A tyrosine on one of the target's helices stood at the heart of this binding site, with small and aliphatic side chains beside it and acidic residues on either flank. The target was a putative phage protein, or possibly one domain of it, and the binder was a helical miniprotein of 94 residues. None of the binders was made or assayed, so all structures and binding effects are computed predictions.

Target sequence: MAEITEINRACNLVMTLSEGKQLFAEPLDIELFRRFYRPLALVWGQLSNEGLIGPAGEAIAWYLLRDNVSKLISAQEAEAIEAEIRSSVWLLVPSSSGFSRILLHQALGNGKITEEEKDEVMNSLVYFIAASAIERGERRSEILKLMSHGNLGLTSQGFTDWSASQAILPKAENGKAATS

Starting binder: MDIDFRNLGRADLLDVLRDLARNGTYGEALAFVRRLLRMIRDQARGYYDDYDDDDDRRYRRFYREDYRRFIRDQFGMTAREFIRLLNRLLRRHL

Modelled complex:
Amino acid sequence: MAEITEINRACNLVMTLSEGKQLFAEPLDIELFRRFYRPLALVWGQLSNEGLIGPAGEAIAWYLLRDNVSKLISAQEAEAIEAEIRSSVWLLVPSSSGFSRILLHQALGNGKITEEEKDEVMNSLVYFIAASAIERGERRSEILKLMSHGNLGLTSQGFTDWSASQAILPKAENGKAATS
Amino acid sequence: MDIDFRNLGRADLLDVLRDLARNGTYGEALAFVRRLLRMIRDQARGYYDDYDDDDDRRYRRFYREDYRRFIRDQFGMTAREFIRLLNRLLRRHL
């Protein structure tokens, strides 16, 4: 069914992290989807069959990917997915002039994300990428709506527009205080 | 299984997690975590999980609040603290 809502058309994940950091992720493009479909479908199938769609699945999707290594997927497949996440997911980090933006792999390498945050980030991202890649139509929209809770949110904006709106909001109200 | 998840308090949870960290495999630890999360989902769901075509933001927020409330009542910690505890267990085996 080709029912289109704002969430169905542009459904990007945002995460609020410690110290005002924000993370932005998009679903995989079609070439990367084709490359990673099998391992993502495996993880998603496991979550779906066990009834763990929702906050529970968000907490363990990356651990499930890892558990399948040397059983049902290769280490190379798992690493390729993780590497793509690290190189395509953006963070906004507060600075004295608003926000600076870096990729997740830079944030991990610089210690901007704690080890505990890393696990939460990776599990939520693997879940989001699997759900957005494998599910279709109304079911996809319903499942992604469930991710809007706690420090997770959804936006229809692309990264450029979304990041610009974040910089304007802190500056429009109390910019210097918001960037401390 | 001998564990009654509905009566599993904070101290019991920590004891089980410690035992899994010392004596369990990654697969065993993850299986326990999956089972624990399923129980929490079932106990926290006091609201019909709706496939409704209408966009009901309040339904999604209510579902999240039941999850948090259960973890706080049952284990005396926030949902984020709870997830971080599980992450520490599983990271030891990665």
């Amino acid at each position: 069914m080709a029912e289109i809502t704002e969430i169905n058309r542009a459904c990007n994940l945002v995460m609020t992290l410690s110290e005002g950091k924000q993370l932005f992720a998009e679903p995989l493009d079609i070439e990367l989807f084709r490359r990673f479909y099998r391992p993502l479908a495996l993880v998603w199938g496991q979550l779906s069959n066990e009834g763990l769609i929702g906050p529970a699945g968000e907490a363990i999707a990356w651990y499930l990917l890892r558990d399948n290594v040397s059983k049902l997927i290769s280490a190379q497949e798992a690493e390729a997915i993780e590497a793509e996440i690290r190189s395509s997911v953006w963070l906004l980090v507060p600075s004295s002039s608003g926000f600076s933006r870096i990729l997740l792999h830079q944030a991990l390498g610089n210690g901007k994300i704690t080890e505990e945050e890393k696990d939460e980030v990776m599990n939520s991202l693997v879940y989001f990428i699997a759900a957005s890649a494998i599910e279709r139509g109304e079911r996809r929209s319903e499942i992604l709506k469930l991710m809007s809770h706690g420090n997770l949110g959804l936006t229809s904006q692309g990264f450029t527009d979304w990041s610009a709106s974040q910089a304007i909001l802190p500056k429009a109200e109390n910019g210097k205080a918001a960037t401390s | 299984m001998d564990i009654d998840f509905r009566n599993l308090g904070r101290a019991d949870l920590l004891d089980v997690l410690r035992d899994l960290a010392r004596n369990g495999t990654y697969g065993e630890a993850l299986a326990f975590v999956r089972r624990l999360l399923r129980m929490i989902r079932d106990q926290a769901r006091g609201y019909y999980d709706d496939y409704d075509d209408d966009d009901d933001r309040r339904y999604r927020r209510f579902y999240r609040e039941d999850y948090r409330r259960f973890i706080r009542d049952q284990f005396g910690m926030t949902a984020r603290e709870f997830i971080r505890l599980l992450n520490r267990l599983l990271r030891r085996h990665l």

That tyrosine was target Y63, which the binder approached with its second and fourth helices, while its third lay near target P55 and L146. A script chose the replacements, and each candidate was compared with the parent sequence, meaning the best design up to that point. All replacements refer to binder positions.

The first candidate was N87→P, in the fourth helix, where the asparagine hydrogen-bonded to target Y63 and rested against both that ring and target D119. The modelled interface was less stable after the replacement. No reliable bound arrangement emerged, so there were no new contacts to inspect. Proline has no hydrogen-bond donor and tends to distort helices, and either property could have been costly here.

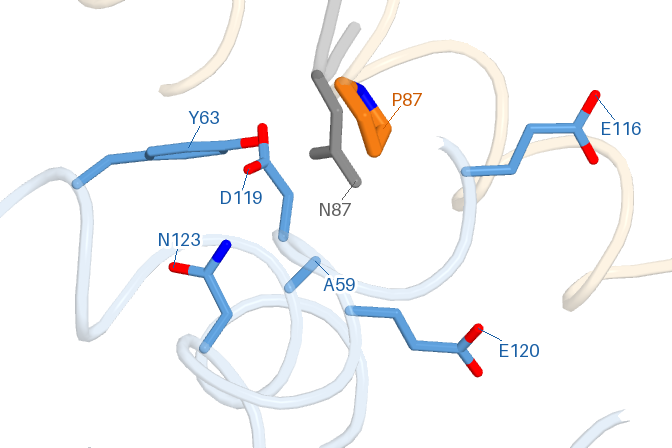
N87→P near target A59, Y63 and D119, with the old side chain in gray, the new one in orange and target residues in blue. Each close-up shows one of several predicted models, with close polar atoms joined by dashes; the text follows the consensus of the predictions, so the two can differ.

R57→K changed an arginine in the third helix that had no persistent contact with the target. Binding-wise, the variant was predicted to be about the same, and the parent sequence stayed. The lysine also remained clear of the target, as might be expected of a conservative change outside the interface. The binder's own Y63 gained a hydrogen bond to the backbone of target I53, without evident benefit.

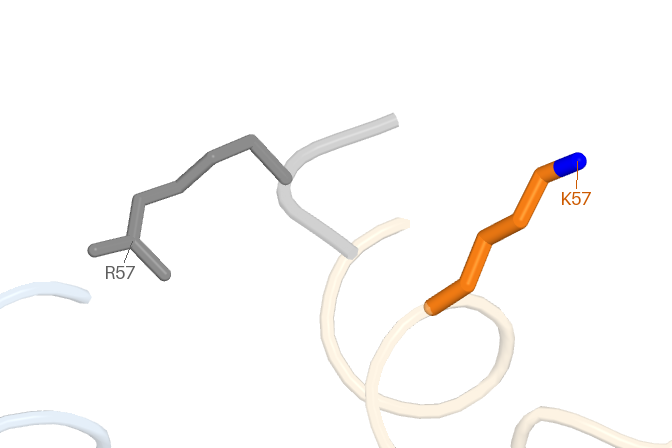
R57→K, with the old binder overlaid on the new pose and no target residue near enough to draw.

R91→W replaced a fourth-helix arginine that formed a salt bridge with target D119. Predicted affinity decreased, and the binder could not be placed with confidence. A bulky, neutral indole cannot pair with a carboxylate as arginine does, so it probably suited this acidic patch poorly.

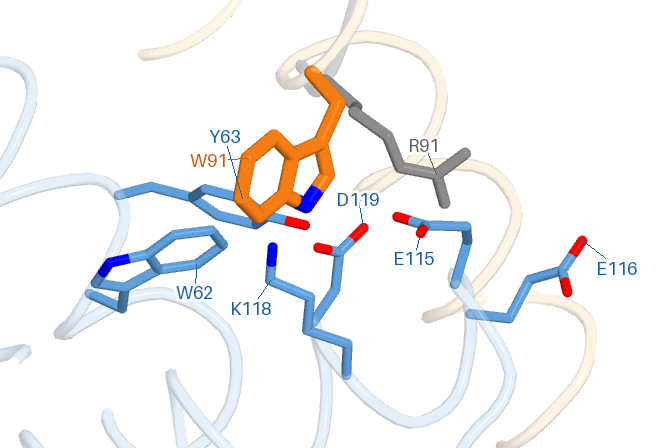
R91→W, overlaid on the earlier design's pose, near target W62, Y63, E115 and D119.

N87→Q lengthened the amide that sat against target Y63 and D119 and hydrogen-bonded to the former. The model indicated greatly improved binding, and this candidate became the parent sequence. The glutamine hydrogen-bonded to the backbone of target A59, while its own backbone bonded to target Y63, and it still lay against that ring and D119. Binder R91 also settled against D119, though binder R34 lost touch with target L64. The extra methylene probably let the amide reach a backbone partner that asparagine could not.

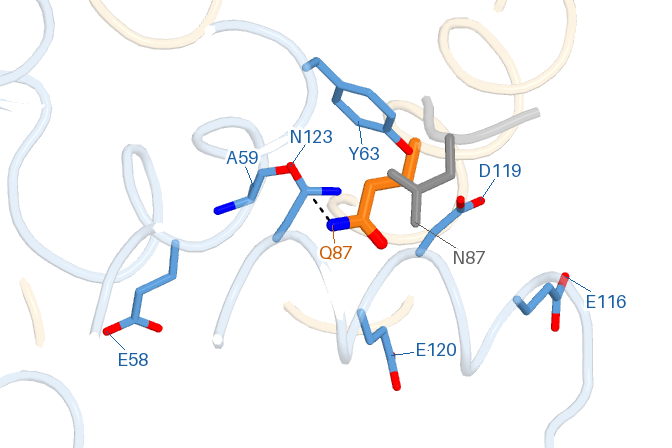
N87→Q among target A59, Y63, D119, E120 and N123.

Q87→Y put an aromatic ring in place of that glutamine, with its hydrogen bonds to target A59 and Y63. The complex was expected to bind far less tightly than that of the parent sequence, and no dependable pose was found. Tyrosine can form hydrogen bonds too, but its large, rigid ring may have been hard to accommodate between the two target helices.

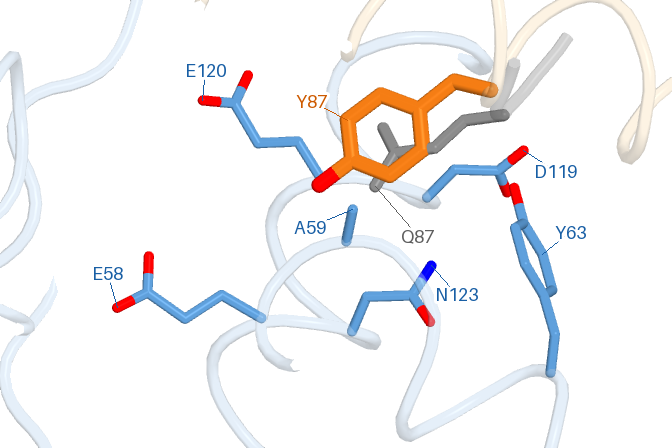
Q87→Y beside target A59, Y63, D119 and E120.

Y26→F removed a hydroxyl from the second helix, where the tyrosine hydrogen-bonded to the backbone of target Y63 and leaned on target D67. The computed interface was more stable, and the replacement was carried forward. The phenylalanine lay against both Y63 and D67, and binder R34 picked up contacts with target L52 and L64. A partly buried hydroxyl must repay the cost of leaving water, and this one may have been worth less than a snug fit of the plain ring.

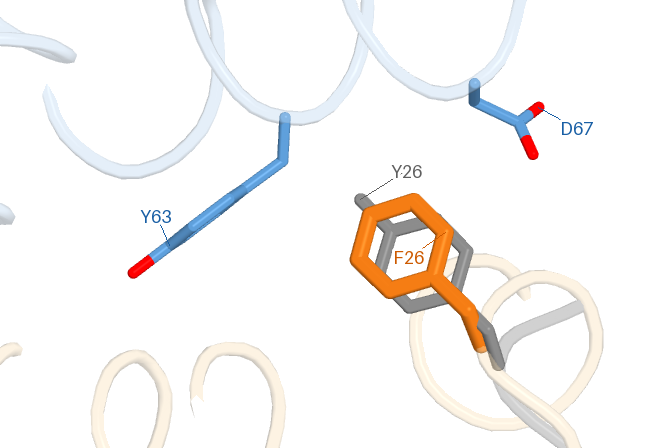
Y26→F next to target Y63 and D67.

Y48→F made the same chemical change in a binder loop, at a residue with no lasting target contact. Predicted binding was essentially unchanged, and the replacement was not retained. The phenylalanine stayed away from the target as well, so the hydroxyl presumably had no bearing on the interface here.

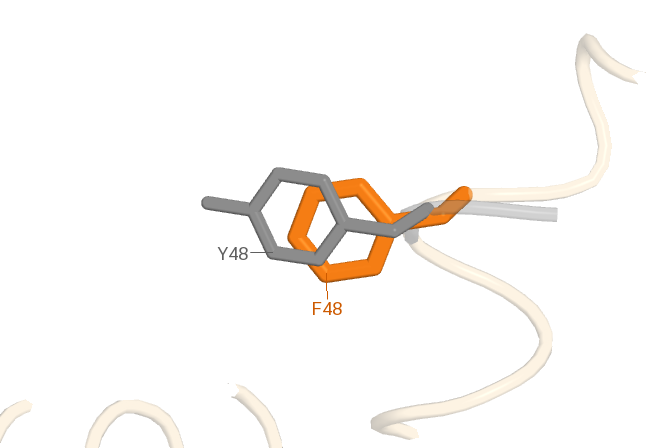
Y48→F, with no target residue close enough to be shown.

The next candidate combined V33→R, R38→H, R41→E and R91→K. In the parent sequence, V33 grazed target I60, R38 paired with target E50 and touched L52, R41 hydrogen-bonded to the backbone of target G51, and R91 lay against target E115 and formed its salt bridge with D119. Affinity was predicted to fall sharply, and the binder's position became uncertain. Placing a charge beside I60, weakening the partner of E50 and bringing an acid near it were all plausible liabilities, but no single replacement could be blamed.

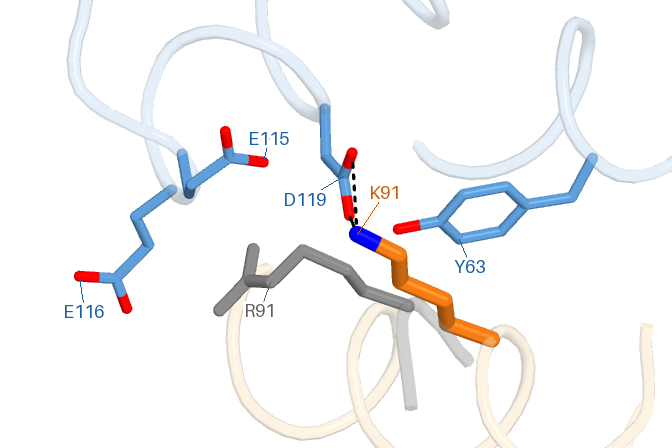
R91→K near target Y63, E115, E116 and D119.

M39→V, F62→L, I83→T and R92→V were also introduced together. Of the original residues, only I83 had a steady target contact, resting on A59. The calculation gave improved binding, and all four replacements passed into the parent sequence. T83 still touched A59, and the other three made no regular contact. Binder R34 lost its contact with target L52, and binder R41 its hydrogen bond to G51. These contacts did not explain the gain, which could not be assigned to any one replacement.

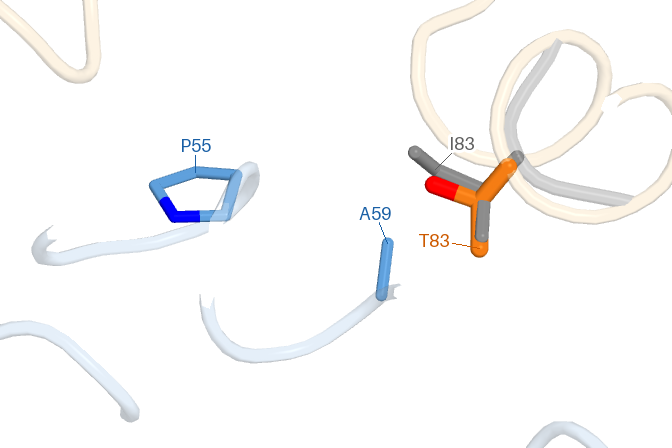
I83→T beside target P55 and A59.

R34→L altered a second-helix arginine that formed a salt bridge with target E50 and lay against target L64. The modelled complex bound less tightly than that of the parent sequence. Leucine kept the L64 contact but offered no charge to E50, and binder R38 also lost its close fit against that glutamate. Hydrophobic contact alone seemed insufficient at this position.

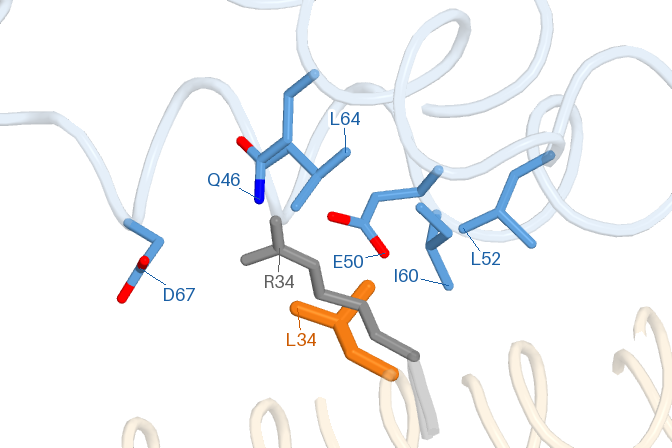
R34→L among target E50, L52, I60 and L64.

R34→T put a short polar side chain in place of the same arginine, which spanned target E50 and L64. The predicted interface was much less stable. Threonine touched E50 without a salt bridge and no longer reached L64, while R38 again fitted less closely against E50. Giving up both the charge and the nonpolar contact could explain why it fared worse than leucine, and its low helix propensity may have contributed.

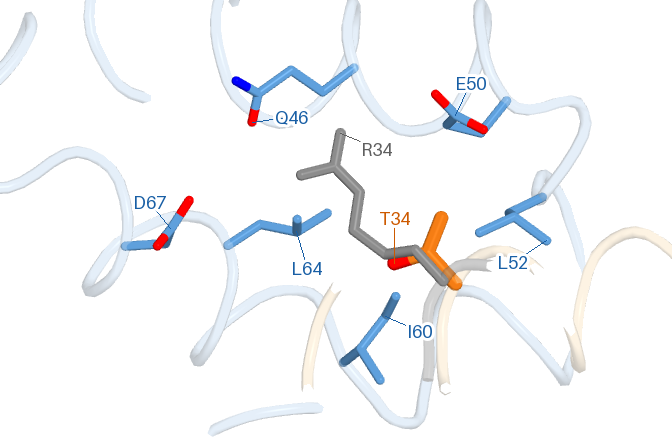
R34→T with target E50, L52, I60 and L64 nearby.

Another candidate carried R57→L, R68→H, T83→I and Q87→I. Beforehand, R57 was clear of the target, R68 brushed target H149 and T83 touched target A59. Q87 by then hydrogen-bonded to the backbones of target A59 and E120, in addition to its bond with Y63. Binding was computed to be severely impaired. I87 lay against D119 and E120 with none of those hydrogen bonds, while H68 and I83 kept their predecessors' contacts. L57 reached target R139 and E142, and binder R91 gained a salt bridge with E115, but R38 loosened against E50. The loss of polar bonding at position 87 was a likely contributor, although it was not tested alone.

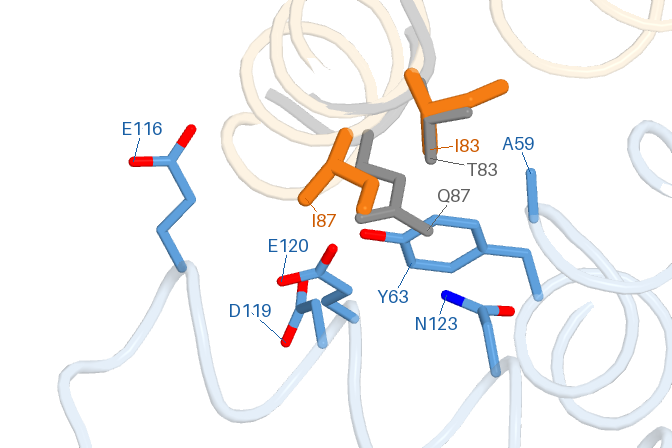
Q87→I and T83→I near target A59, Y63, D119 and E120.

D56→E, R64→N, Q87→Y and R91→Y came as a set. D56 had no stable contact, whereas R64 touched target P55 and H149 and hydrogen-bonded to the backbone of S148. Q87 held its hydrogen-bond network, and R91 paired with target D119. Expected affinity dropped steeply. E56 stayed off the target, and N64 kept P55 but bonded to the backbone of L146 instead. Y87 retained only the hydrogen bond to A59, Y91 touched E115 without a salt bridge, and binder T83 lost A59. The result agreed with the earlier aromatic replacements at 87 and 91, though the share of each change was unknown.

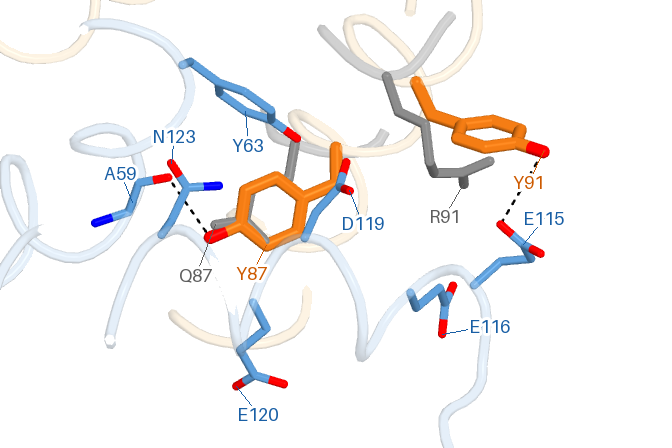
Q87→Y and R91→Y among target A59, Y63, E115, D119 and E120.

R57→E reversed the charge of a third-helix residue that had no regular partner on the target. The model returned largely unaltered binding, and the parent sequence stood. The glutamate found no partner either. Taken with the lysine variant, this suggested that charge at position 57 mattered little.

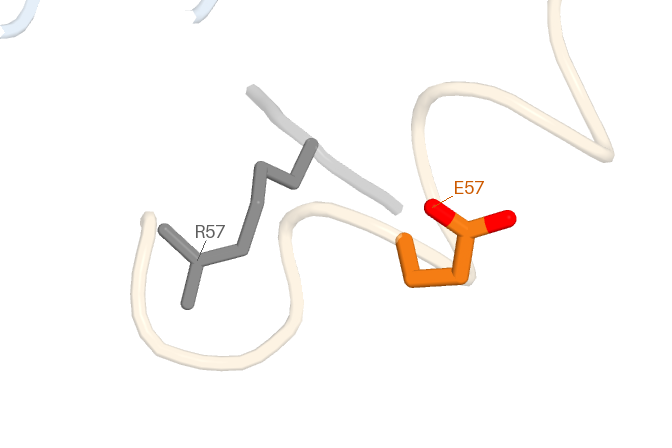
R57→E, with the old binder superimposed on the new pose and no target residue within drawing range.

R41→N, Y63→I, R80→N and Q87→H were tried in combination. R41 touched target G51 and by then hydrogen-bonded to the backbone of E50, and binder Y63 skimmed target I53 and A56. R80 paired with target E120 and touched N151, while Q87 bonded to target A59, Y63 and E120. The complex was predicted to bind about as tightly as that of the parent sequence, which was kept. H87 preserved the bond to A59 and still lay against target Y63 and D119. N41 bonded to the backbone of G51, I63 remained marginal and N80 left the target. Binder R84 and R88 lost their salt bridges to E120 and E116, while binder Y67 gained contact with A56 and R68 a hydrogen bond to H149. Gains may have offset losses, but histidine appeared tolerable at 87, at least in this company.

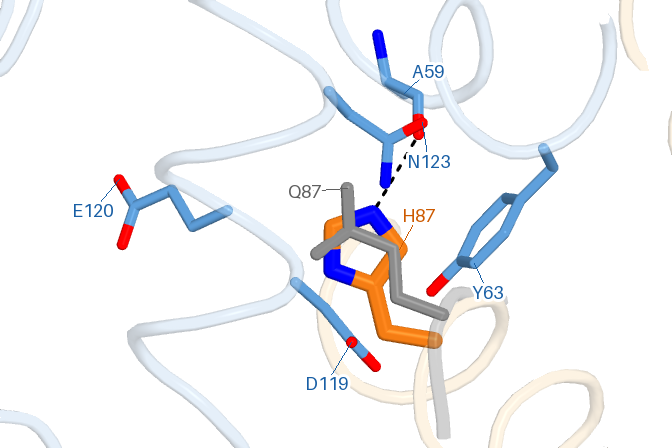
Q87→H beside target A59, Y63, D119 and E120.

R60→K changed a third-helix arginine that rested on target L146. The modelled interface was about as stable as before, so the replacement was not adopted. Lysine kept the L146 contact and also touched target E142. Both side chains have a long aliphatic stem and a positive tip, which probably made them interchangeable here.

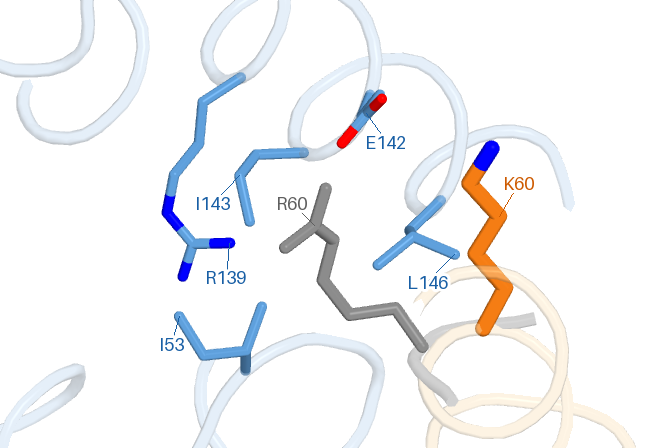
R60→K near target I53, E142 and L146.

R34→M substituted a long, flexible, neutral side chain for the arginine that paired with target E50 and touched L64. Binding was predicted to be impaired. Methionine lay against E50, L52 and L64 but could form no salt bridge. Since it had the reach and still fell short, the charge was the likeliest property missing from all three variants at this position.

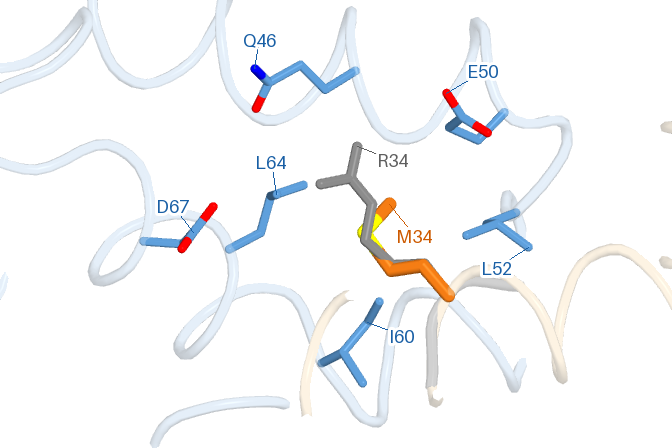
R34→M among target E50, L52, I60 and L64.

R41→N, on its own, shortened the residue that touched target G51 and hydrogen-bonded to the backbone of E50. Computed affinity stayed roughly level, and the parent sequence was retained. The asparagine bonded to the backbone of G51, binder R64 gained a hydrogen bond to the backbone of target K145, and binder Y67 touched target A56. A neutral donor apparently served this backbone contact as well as a charged one.

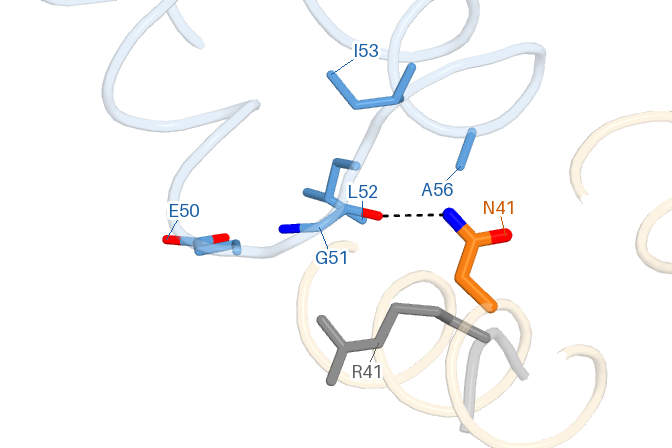
R41→N next to target E50, G51 and L52.

The best design overall carried Y26→F, M39→V, F62→L, I83→T, N87→Q and R92→V. Its interface was modelled with confidence, and it was predicted to bind far better than the starting binder.

Final binder: MDIDFRNLGRADLLDVLRDLARNGTFGEALAFVRRLLRVIRDQARGYYDDYDDDDDRRYRRLYREDYRRFIRDQFGMTAREFTRLLQRLLRVHL

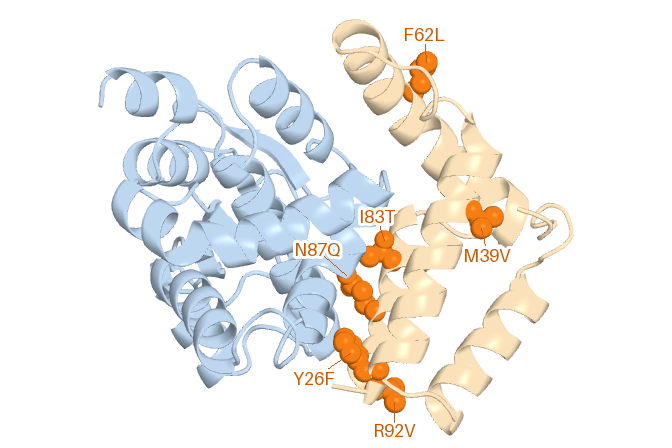
The whole final complex, with the target in pale blue, the binder in pale orange and side chains that differ from the start as orange spheres.

The predictions favored a binder that surrounded target Y63 with nonpolar side chains and met the flanking acids with arginines. Binder F26, L30, L90 and L94 covered the tyrosine, with phenylalanine preferred to tyrosine at 26, and L37 lay on target L52, A56 and I60, although the leucines were never varied. Position 87 did best with glutamine, a flexible polar side chain long enough to reach the backbone of target A59. Proline and tyrosine were unfavorable there, and isoleucine was suspect.

Among the charged positions, the models favored arginine at 34, where it both paired with target E50 and touched L64, and keeping R91 opposite target D119 rather than an aromatic ring. Binder R38 also paired with E50, and R80, R84 and R88 faced target E116 and E120, but their individual worth was not established. Position 41 accepted a neutral hydrogen-bond donor, 60 took either long basic side chain, and 48 and 57 were indifferent to the single replacements tried. The changes to avoid, on these predictions, were removing the charge at 34 and putting bulky aromatic rings at 87 or 91.